Scientist: The target is a lipid/polyisoprenoid-binding YceI-like domain-containing protein from Cytophagales.

Target sequence: MKTIKTLFTLTLLLTAMAVQGQDRYLTRTGHIKFFSHAPLEDIEAHNNKVLSIVDLAKGQVAVDMLIKAFEFEKKLMQEHFNENYMESDKHPKSTFKGTFEVPDGLKSMTEGSYEVDVTGDLTVHGVTKPLSTKATLAVAGGKLSGGLVFKVKVKDHDIKIPKVVVRNIADEVEVTATFDFEPYK

Starting minibinder: MSEEELLELMKIVFDIYLNFRDFIDAEEFIKFMMSYVQEEFPGIDEEELYEKLEEFFEEEEKKLQ

In silico complex, binder last:
């Protein structure tokens, strides 16, 4: 026994299976380095577990990272970063959410390099501030990648430096972010 | 893994989802996160974790309404 509803449902399922959007690109292994140049001690850390999703149709991006996933060469500095500077038990993550105008060539995934102006909200240490910066999105071999460099002022995010290290920490840190995306399916 | 560790993990994963919910629905986000979680806790049963995350997300989403 079959019905018109059964045949219609099967047809809709087959049609839905043939339509796939490739507007969204994601990674679980984004890389963020921050660098603070100071006279007594340069501070550098790497996070290789940064999450990001980009929507090329809407020109939207989101980034999320766990603060405890930052790795330092010196374990003591990593402990100070988490306990004293970032207070990562209270503020476990940093986030960014923003928008950009998407070039036509990027929407079609045409091979090339595209500079975009990204504007959004950066949350660090529980403090949200606007950020406008340039980013490069690249299409090579059908794969999307992204990169940017920007600066963050420590005081803008209410990060307190203990007196014992006062004046030896730069008031700005340089953030370098790189992402290799995969299509969202 | 202790029950306390699993609960904390699920809270973290849900909090991350709240940042991405405009881009991806909850079911697809859980699938996206499975590899990430298994790298942090490589001994966890994948099917059990997925079911627990689904149940946890359902309960937490109700609290937002």
């Amino acid at each position: 026994m079959k019905t018109i509803k059964t045949l219609f449902t099967l047809t809709l399922l087959l049609t839905a299976m043939a339509v796939q959007g490739q507007d969204r690109y994601l990674t679980r292994t984004g890389h963020i380095k921050f660098f603070s140049h100071a006279p007594l001690e340069d501070i550098e850390a790497h996070n290789n577990k940064v999450l990001s999703i980009v929507d090329l149709a809407k020109g939207q991006v989101a980034v999320d990272m766990l603060i405890k996933a930052f790795e330092f060469e010196k374990k003591l500095m990593q402990e100070h970063f988490n306990e004293n500077y970032m207070e990562s038990d209270k503020h476990p993550k940093s986030t960014f959410k923003g928008t950009f105008e998407v070039p036509d060539g990027l929407k079609s995934m045409t091979e090339g390099s595209y500079e975009v102006d990204v504007t959004g909200d950066l949350t660090v240490h529980g403090v949200t501030k606007p950020l406008s910066t340039k980013a490069t999105l690249a299409v090579a071999g059908g794969k999307l990648s992204g990169g940017l460099v920007f600066k963050v002022k420590v005081k803008d995010h209410d990060i307190k430096i203990p007196k014992v290290v006062v004046r030896n920490i730069a008031d700005e840190v340089e953030v370098t972010a790189t992402f290799d995306f995969e299509p969202y399916k | 893994m202790s029950e306390e560790e699993l609960l904390e993990l699920m809270k973290i994963v849900f909090d991350i989802y709240l940042n991405f919910r405009d881009f991806i629905d909850a079911e697809e986000f859980i699938k996206f996160m499975m590899s990430y979680v298994q790298e942090e806790f490589p001994g966890i049963d994948e099917e059990e974790l997925y079911e627990k995350l689904e149940e946890f997300f359902e309960e937490e989403e109700k609290k937002l309404q």

Colleague: Every structure and binding effect here is a computed prediction, not a measurement.

Scientist: What do N19D, D22G and E40N do? The binder's Asn19 touches target Thr95 and hydrogen-bonds to Val63's backbone, while its Asp22 and Glu40 pair with target Lys97 and Lys49.

Colleague: Predicted binding is about unchanged, so the starting design stays. Both salt bridges go, but Asp19 forms one with target Lys93, and binder Glu28 with target Arg24, perhaps compensating.

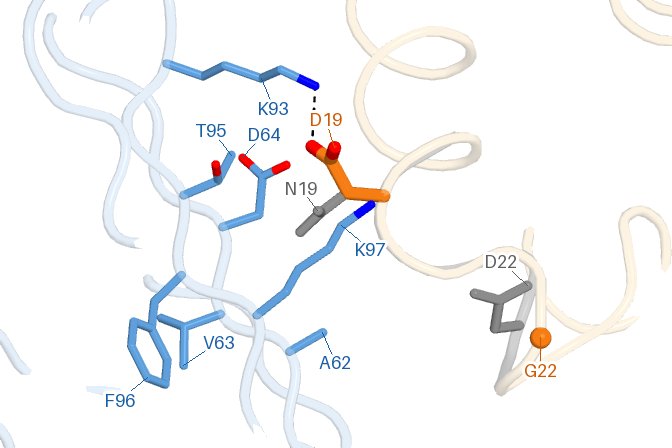
N19D and D22G near target Asp64, Lys93 and Lys97, with old side chains gray, new ones orange and target residues blue. Here and below, any dashes link polar atoms that lie close in one sampled model; only those that persist from model to model count as bonds in the text.

Scientist: And E28M, F32H and E40D? Besides Glu40's salt bridge, these alter Glu28, against target Tyr184, and Phe32, against target Leu26, Thr27, Arg28 and Leu51.

Colleague: The modelled interaction gets much weaker, and no reliable binding arrangement emerges. Histidine may be too polar for that leucine patch, though all three substitutions are suspects.

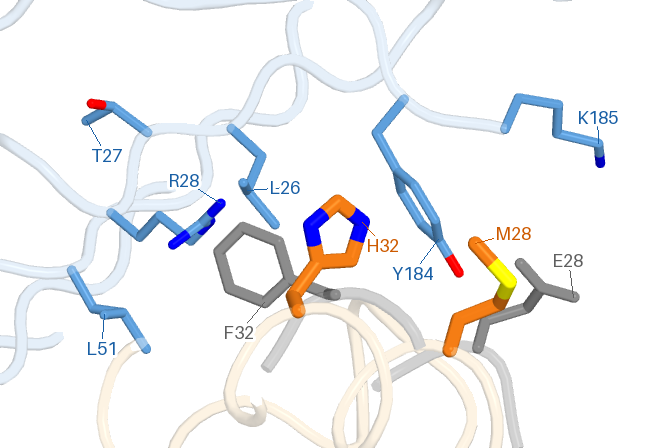
F32H and E28M near target Leu26, Arg28, Leu51 and Tyr184.

Scientist: What about F20L with F23Y? Binder Phe20 spans target strand residues Leu51 to Ile53 and Ala62 to Asp64. Phe23 covers target Ile53, Asp55 and Gln60 to Ala62.

Colleague: They are predicted to impair binding severely, leaving the binder's placement uncertain. Leucine may be too small to replace a ring lying across two strands.

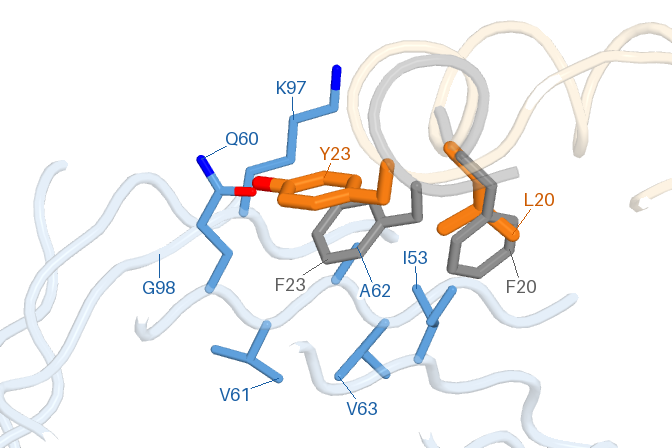
F23Y and F20L near target Ile53, Gln60 and Ala62.

Scientist: Suppose that Phe23 site takes F23W, alongside D15E, where binder Asp15 pairs with target Lys93?

Colleague: That variant is predicted to bind more weakly. Trp23 hydrogen-bonds to target Asp55 and Gln60, but Glu15 only grazes Lys93, and binder Asn19 and Phe20 lose target Val63. The larger ring may displace its neighbors.

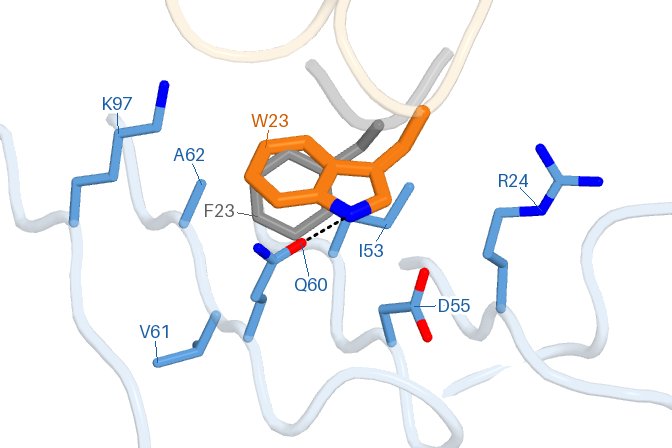
F23W near target Ile53, Asp55 and Gln60.

Scientist: How about F32D and S35Y? Phe32 sits on the target's leucines, and Ser35 just brushes target Arg28.

Colleague: The pair is predicted to be very harmful, with no dependable complex. Burying a charge against leucine is probably costly, and tyrosine's bulk may contribute.

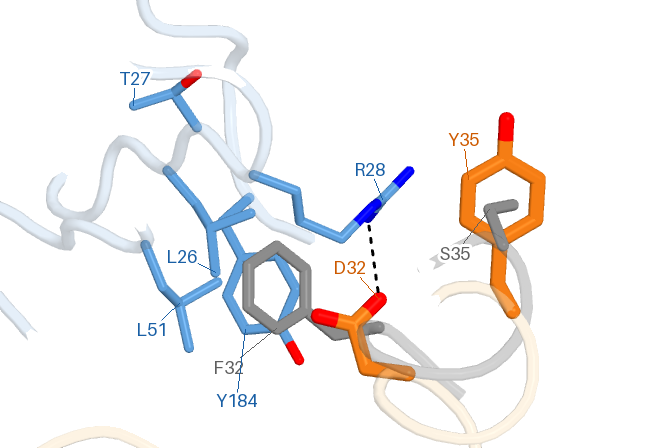
F32D and S35Y near target Leu26, Arg28 and Leu51.

Scientist: And F32W on that patch, with I12G and D15G? Ile12 rests on target Leu66, and Asp15 on target Lys93.

Colleague: The modelled interaction weakens. Trp32 keeps the old contacts and adds target Ile53, but the Leu66 contact and Lys93 salt bridge disappear. Glycines can also loosen a helix, so tryptophan may not be responsible.

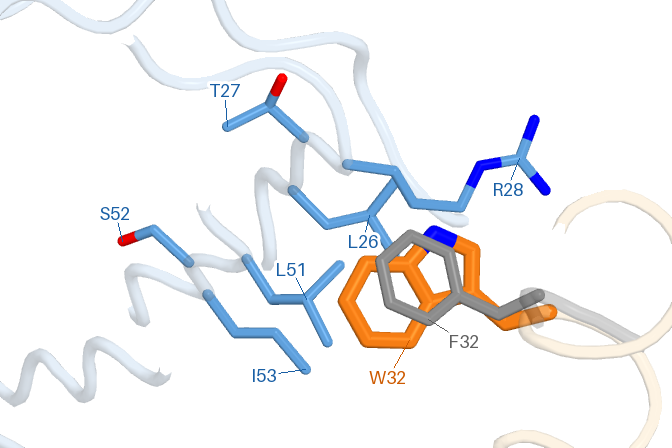
F32W near target Leu26, Leu51 and Ile53.

Scientist: What of F20I, F23N and M33Q? Both phenylalanines touch target Ile53, and Met33 touches target Leu51.

Colleague: Predicted binding falls sharply, and the binder finds no convincing position. A smaller side chain and two polar amides probably cover this hydrophobic surface poorly.

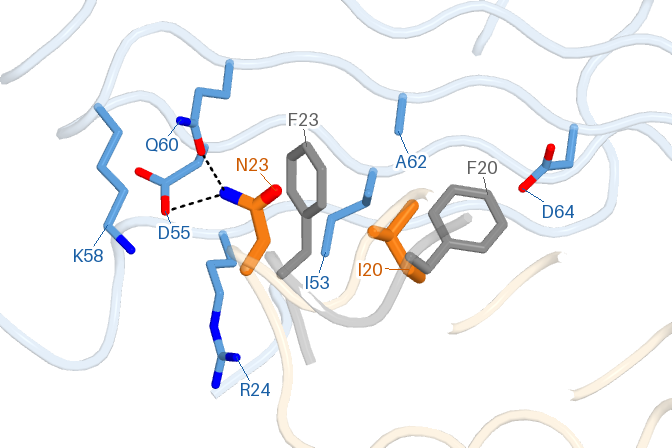
F23N and F20I near target Ile53, Ala62 and Asp64.

Scientist: Take D15N, F32M and Y36M. Besides Asp15's salt bridge and Phe32's patch, they affect Tyr36, which contacts target Arg28, Lys49, Leu51 and Leu66.

Colleague: This variant is predicted to bind far more weakly. Asn15 cannot form the salt bridge, Met32 loses target Thr27, and Met36 retains only Arg28. Binder Ile16 and Met33 also leave Leu51, suggesting looser packing overall.

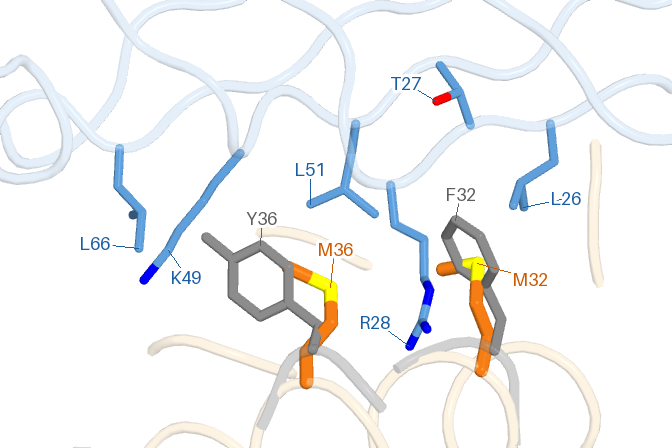
F32M and Y36M near target Arg28, Leu51 and Leu66.

Scientist: What happens with D15A, I24K and E40K? Both acids pair with target lysines, and Ile24 touches target Ile53 and Tyr184 from the binder's loop.

Colleague: They are predicted to impair binding greatly, and no trustworthy arrangement remains. Removing acids and adding lysines probably suits this lysine- and arginine-bearing face badly.

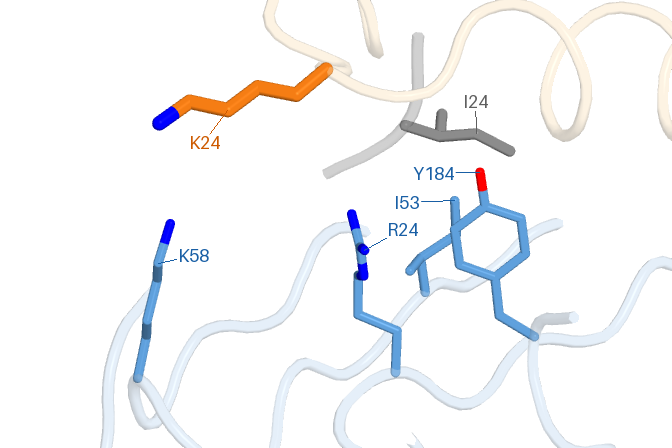
I24K, overlaid on the earlier design's pose, near target Arg24, Ile53 and Tyr184.

Scientist: And F23Y with E40V, changing the ring on target Ile53 and the partner of target Lys49?

Colleague: The combination is predicted to be harmful. Tyr23 hydrogen-bonds to target Val61's backbone but loses Asp55, and Val40 makes no lasting contact. Since an earlier variant loses Glu40's salt bridge at no net cost, tyrosine is the likelier cause.

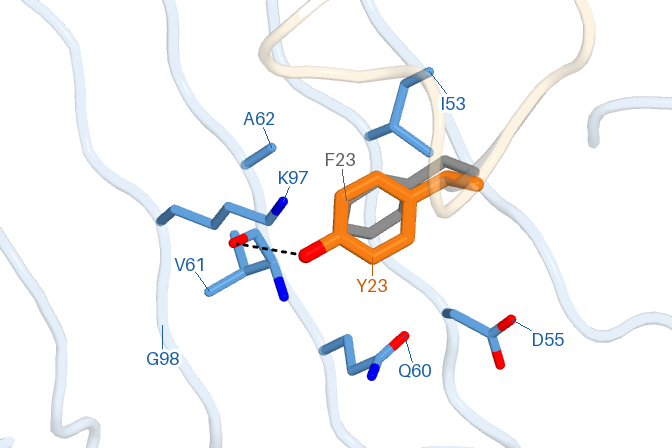
F23Y near target Ile53, Asp55 and Val61.

Scientist: What about F23M, S35P and Y36D? Phe23 covers target Ile53, Ser35 skims target Arg28, and Tyr36 stretches from Arg28 to Leu66.

Colleague: These are predicted to improve binding, and all three carry forward as the best design so far. Met23 nestles against target Ile53, Val54 and Gln60, keeping the backbone hydrogen bond to target Arg24. Pro35 leans on Arg28, and Asp36 forms a salt bridge with it. Flexible nonpolar packing and charge pairing could both help, but neither is isolated.

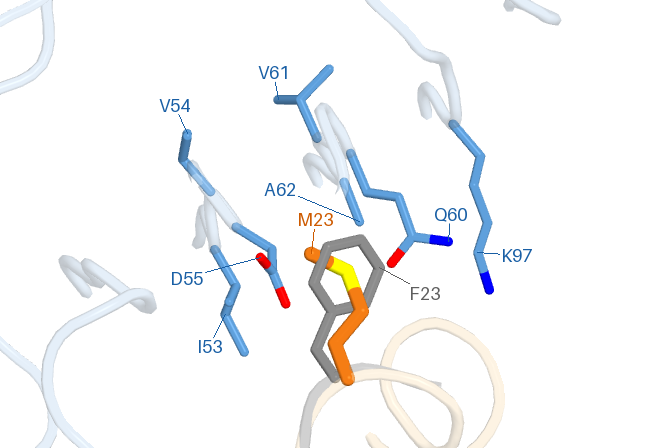
F23M near target Ile53, Val54 and Gln60.

Scientist: From there, what do N19S, F20V and D36Y do? Asn19 now touches target Thr95 and Lys97, Phe20 spans the strands, and Asp36 pairs with target Arg28.

Colleague: The modelled interaction gets weaker. Ser19 hydrogen-bonds to target Asp64 and Lys93, but Val20 reaches only Ile53, and Tyr36 loses the salt bridge. Those losses probably outweigh the gains.

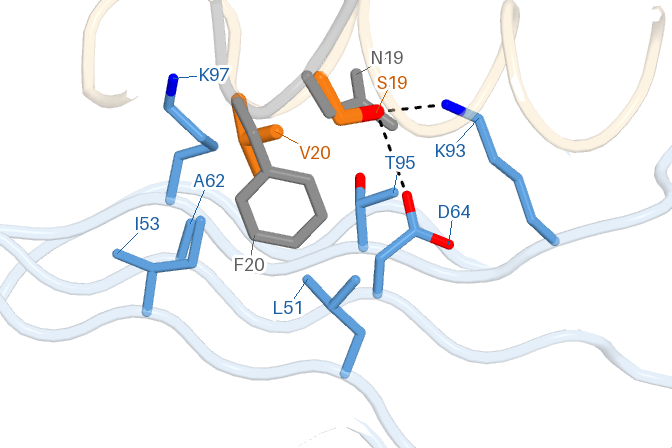
F20V and N19S near target Ile53, Asp64 and Lys93.

Scientist: And M33I with P35D, at residues touching target Leu51 and Arg28 respectively?

Colleague: They are predicted to be harmless, with no clear gain, and are not kept. Ile33 still meets Leu51, although binder Ile16 leaves it, and Asp35 pairs with Arg28. Both positions seem to allow some latitude.

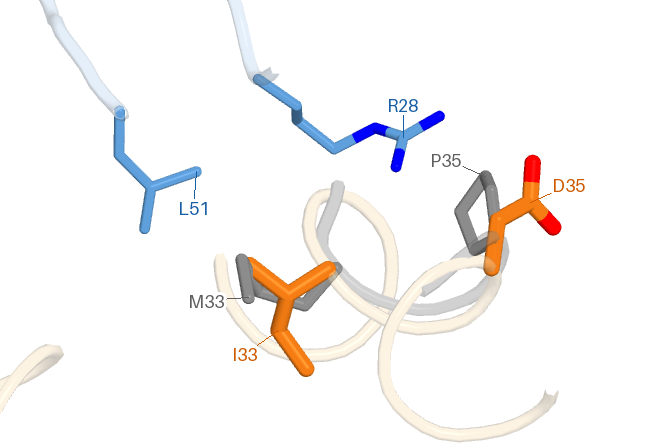
M33I and P35D near target Arg28 and Leu51.

Scientist: How do D15Y and E28A fare? Asp15 pairs with target Lys93, and Glu28 lies against target Tyr184.

Colleague: The variant is predicted to bind more weakly. Tyr15 lies along target Pro92 and Lys93, and Ala28 still touches Tyr184. Packing apparently fails to make up for the lost negative charges.

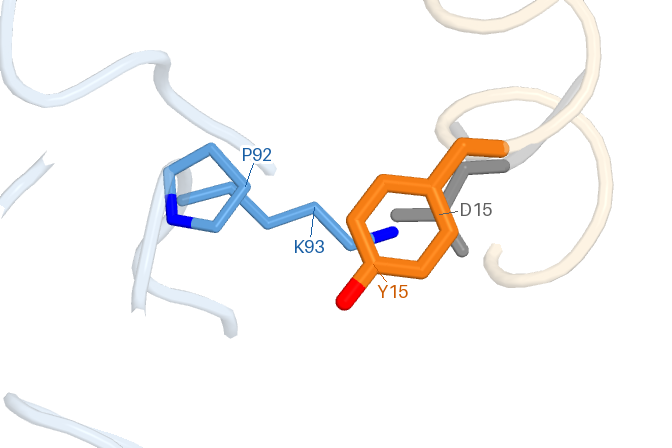
D15Y near target Pro92 and Lys93.

Scientist: What about I24Y and P35E, where Ile24 contacts target Ile53 and Pro35 contacts target Arg28?

Colleague: A large loss of binding is predicted, without a credible complex. Position 35 accepts an acid in the P35D variant, so I suspect tyrosine is too bulky at 24.

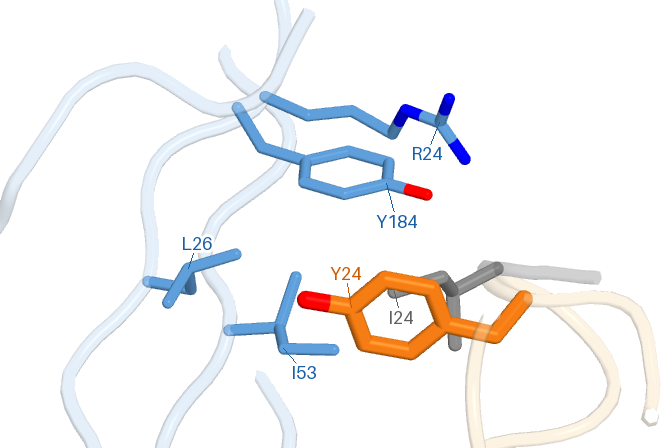
I24Y near target Arg24, Ile53 and Tyr184.

Scientist: And N19T, M23R and F32V? The old residues touch target Thr95, Ile53 and the Leu26–Leu51 patch, respectively.

Colleague: The modelled interaction becomes far weaker. Thr19 gains hydrogen bonds, but Arg23 brings a positive charge close to target Lys97, and Val32 loses target Thr27 and Leu51. Repulsion and thinner packing may both count.

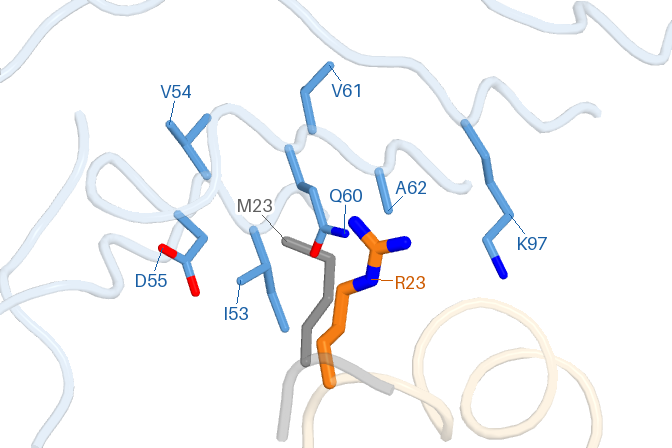
M23R near target Ile53, Ala62 and Lys97.

Scientist: What about N19D with G43E? Asn19 touches target Thr95 and Lys97, while Gly43, in a loop, has no consistent target contact.

Colleague: This variant is predicted to bind more tightly, and both substitutions are kept. Asp19 forms a salt bridge with target Lys93, despite sitting near the like-charged Asp64, and keeps its backbone hydrogen bond to Lys97. Glu43 stays clear of the target, so contacts explain no role for it. The bridge plausibly helps, and the earlier N19D variant may have masked that by also dropping two acids.

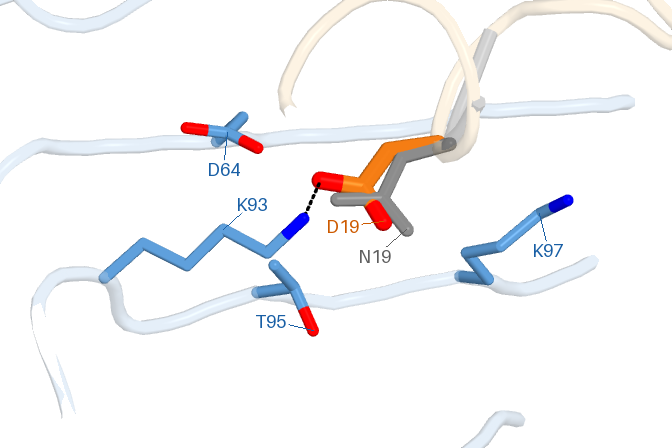
N19D near target Asp64, Lys93 and Lys97.

Scientist: Which design is best overall?

Colleague: The one carrying N19D, F23M, S35P, Y36D and G43E. It is predicted to bind far more tightly than the start, with a confidently modelled interface.

Final sequence: MSEEELLELMKIVFDIYLDFRDMIDAEEFIKFMMPDVQEEFPEIDEEELYEKLEEFFEEEEKKLQ

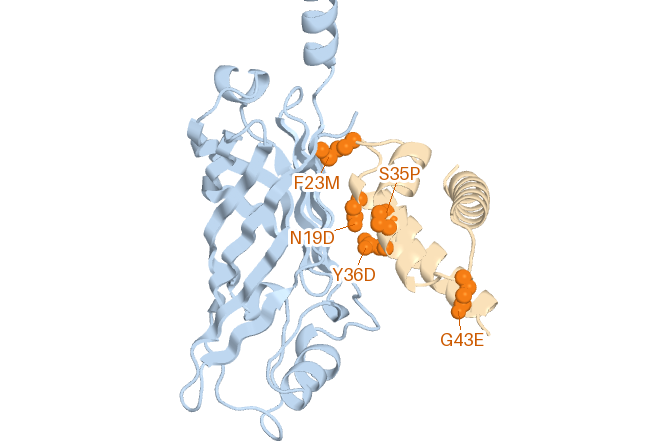
The whole final complex, with the target pale blue, the binder pale orange and side chains differing from the start as orange spheres.

Scientist: So what does this target want from a binder?

Colleague: The predictions favor a hydrophobic center on the target's strands, around Leu26, Leu51, Ile53 and Leu66. The binder supplies phenylalanines at 20 and 32, methionine at 23, isoleucines at 12, 16 and 24, and methionine or isoleucine at 33. Around that center they favor acids: binder Asp15 and Asp19 for target Lys93, Asp22 for Lys97, Glu28 for Arg24, and Asp36 for Arg28, with proline or aspartate at 35.

They disfavor smaller or polar residues at 20 and 32, larger rings or polar groups at 23 and 24, losing Asp15, and adding positive charge. Since substitutions always come in groups here, these preferences are inferred from patterns across variants.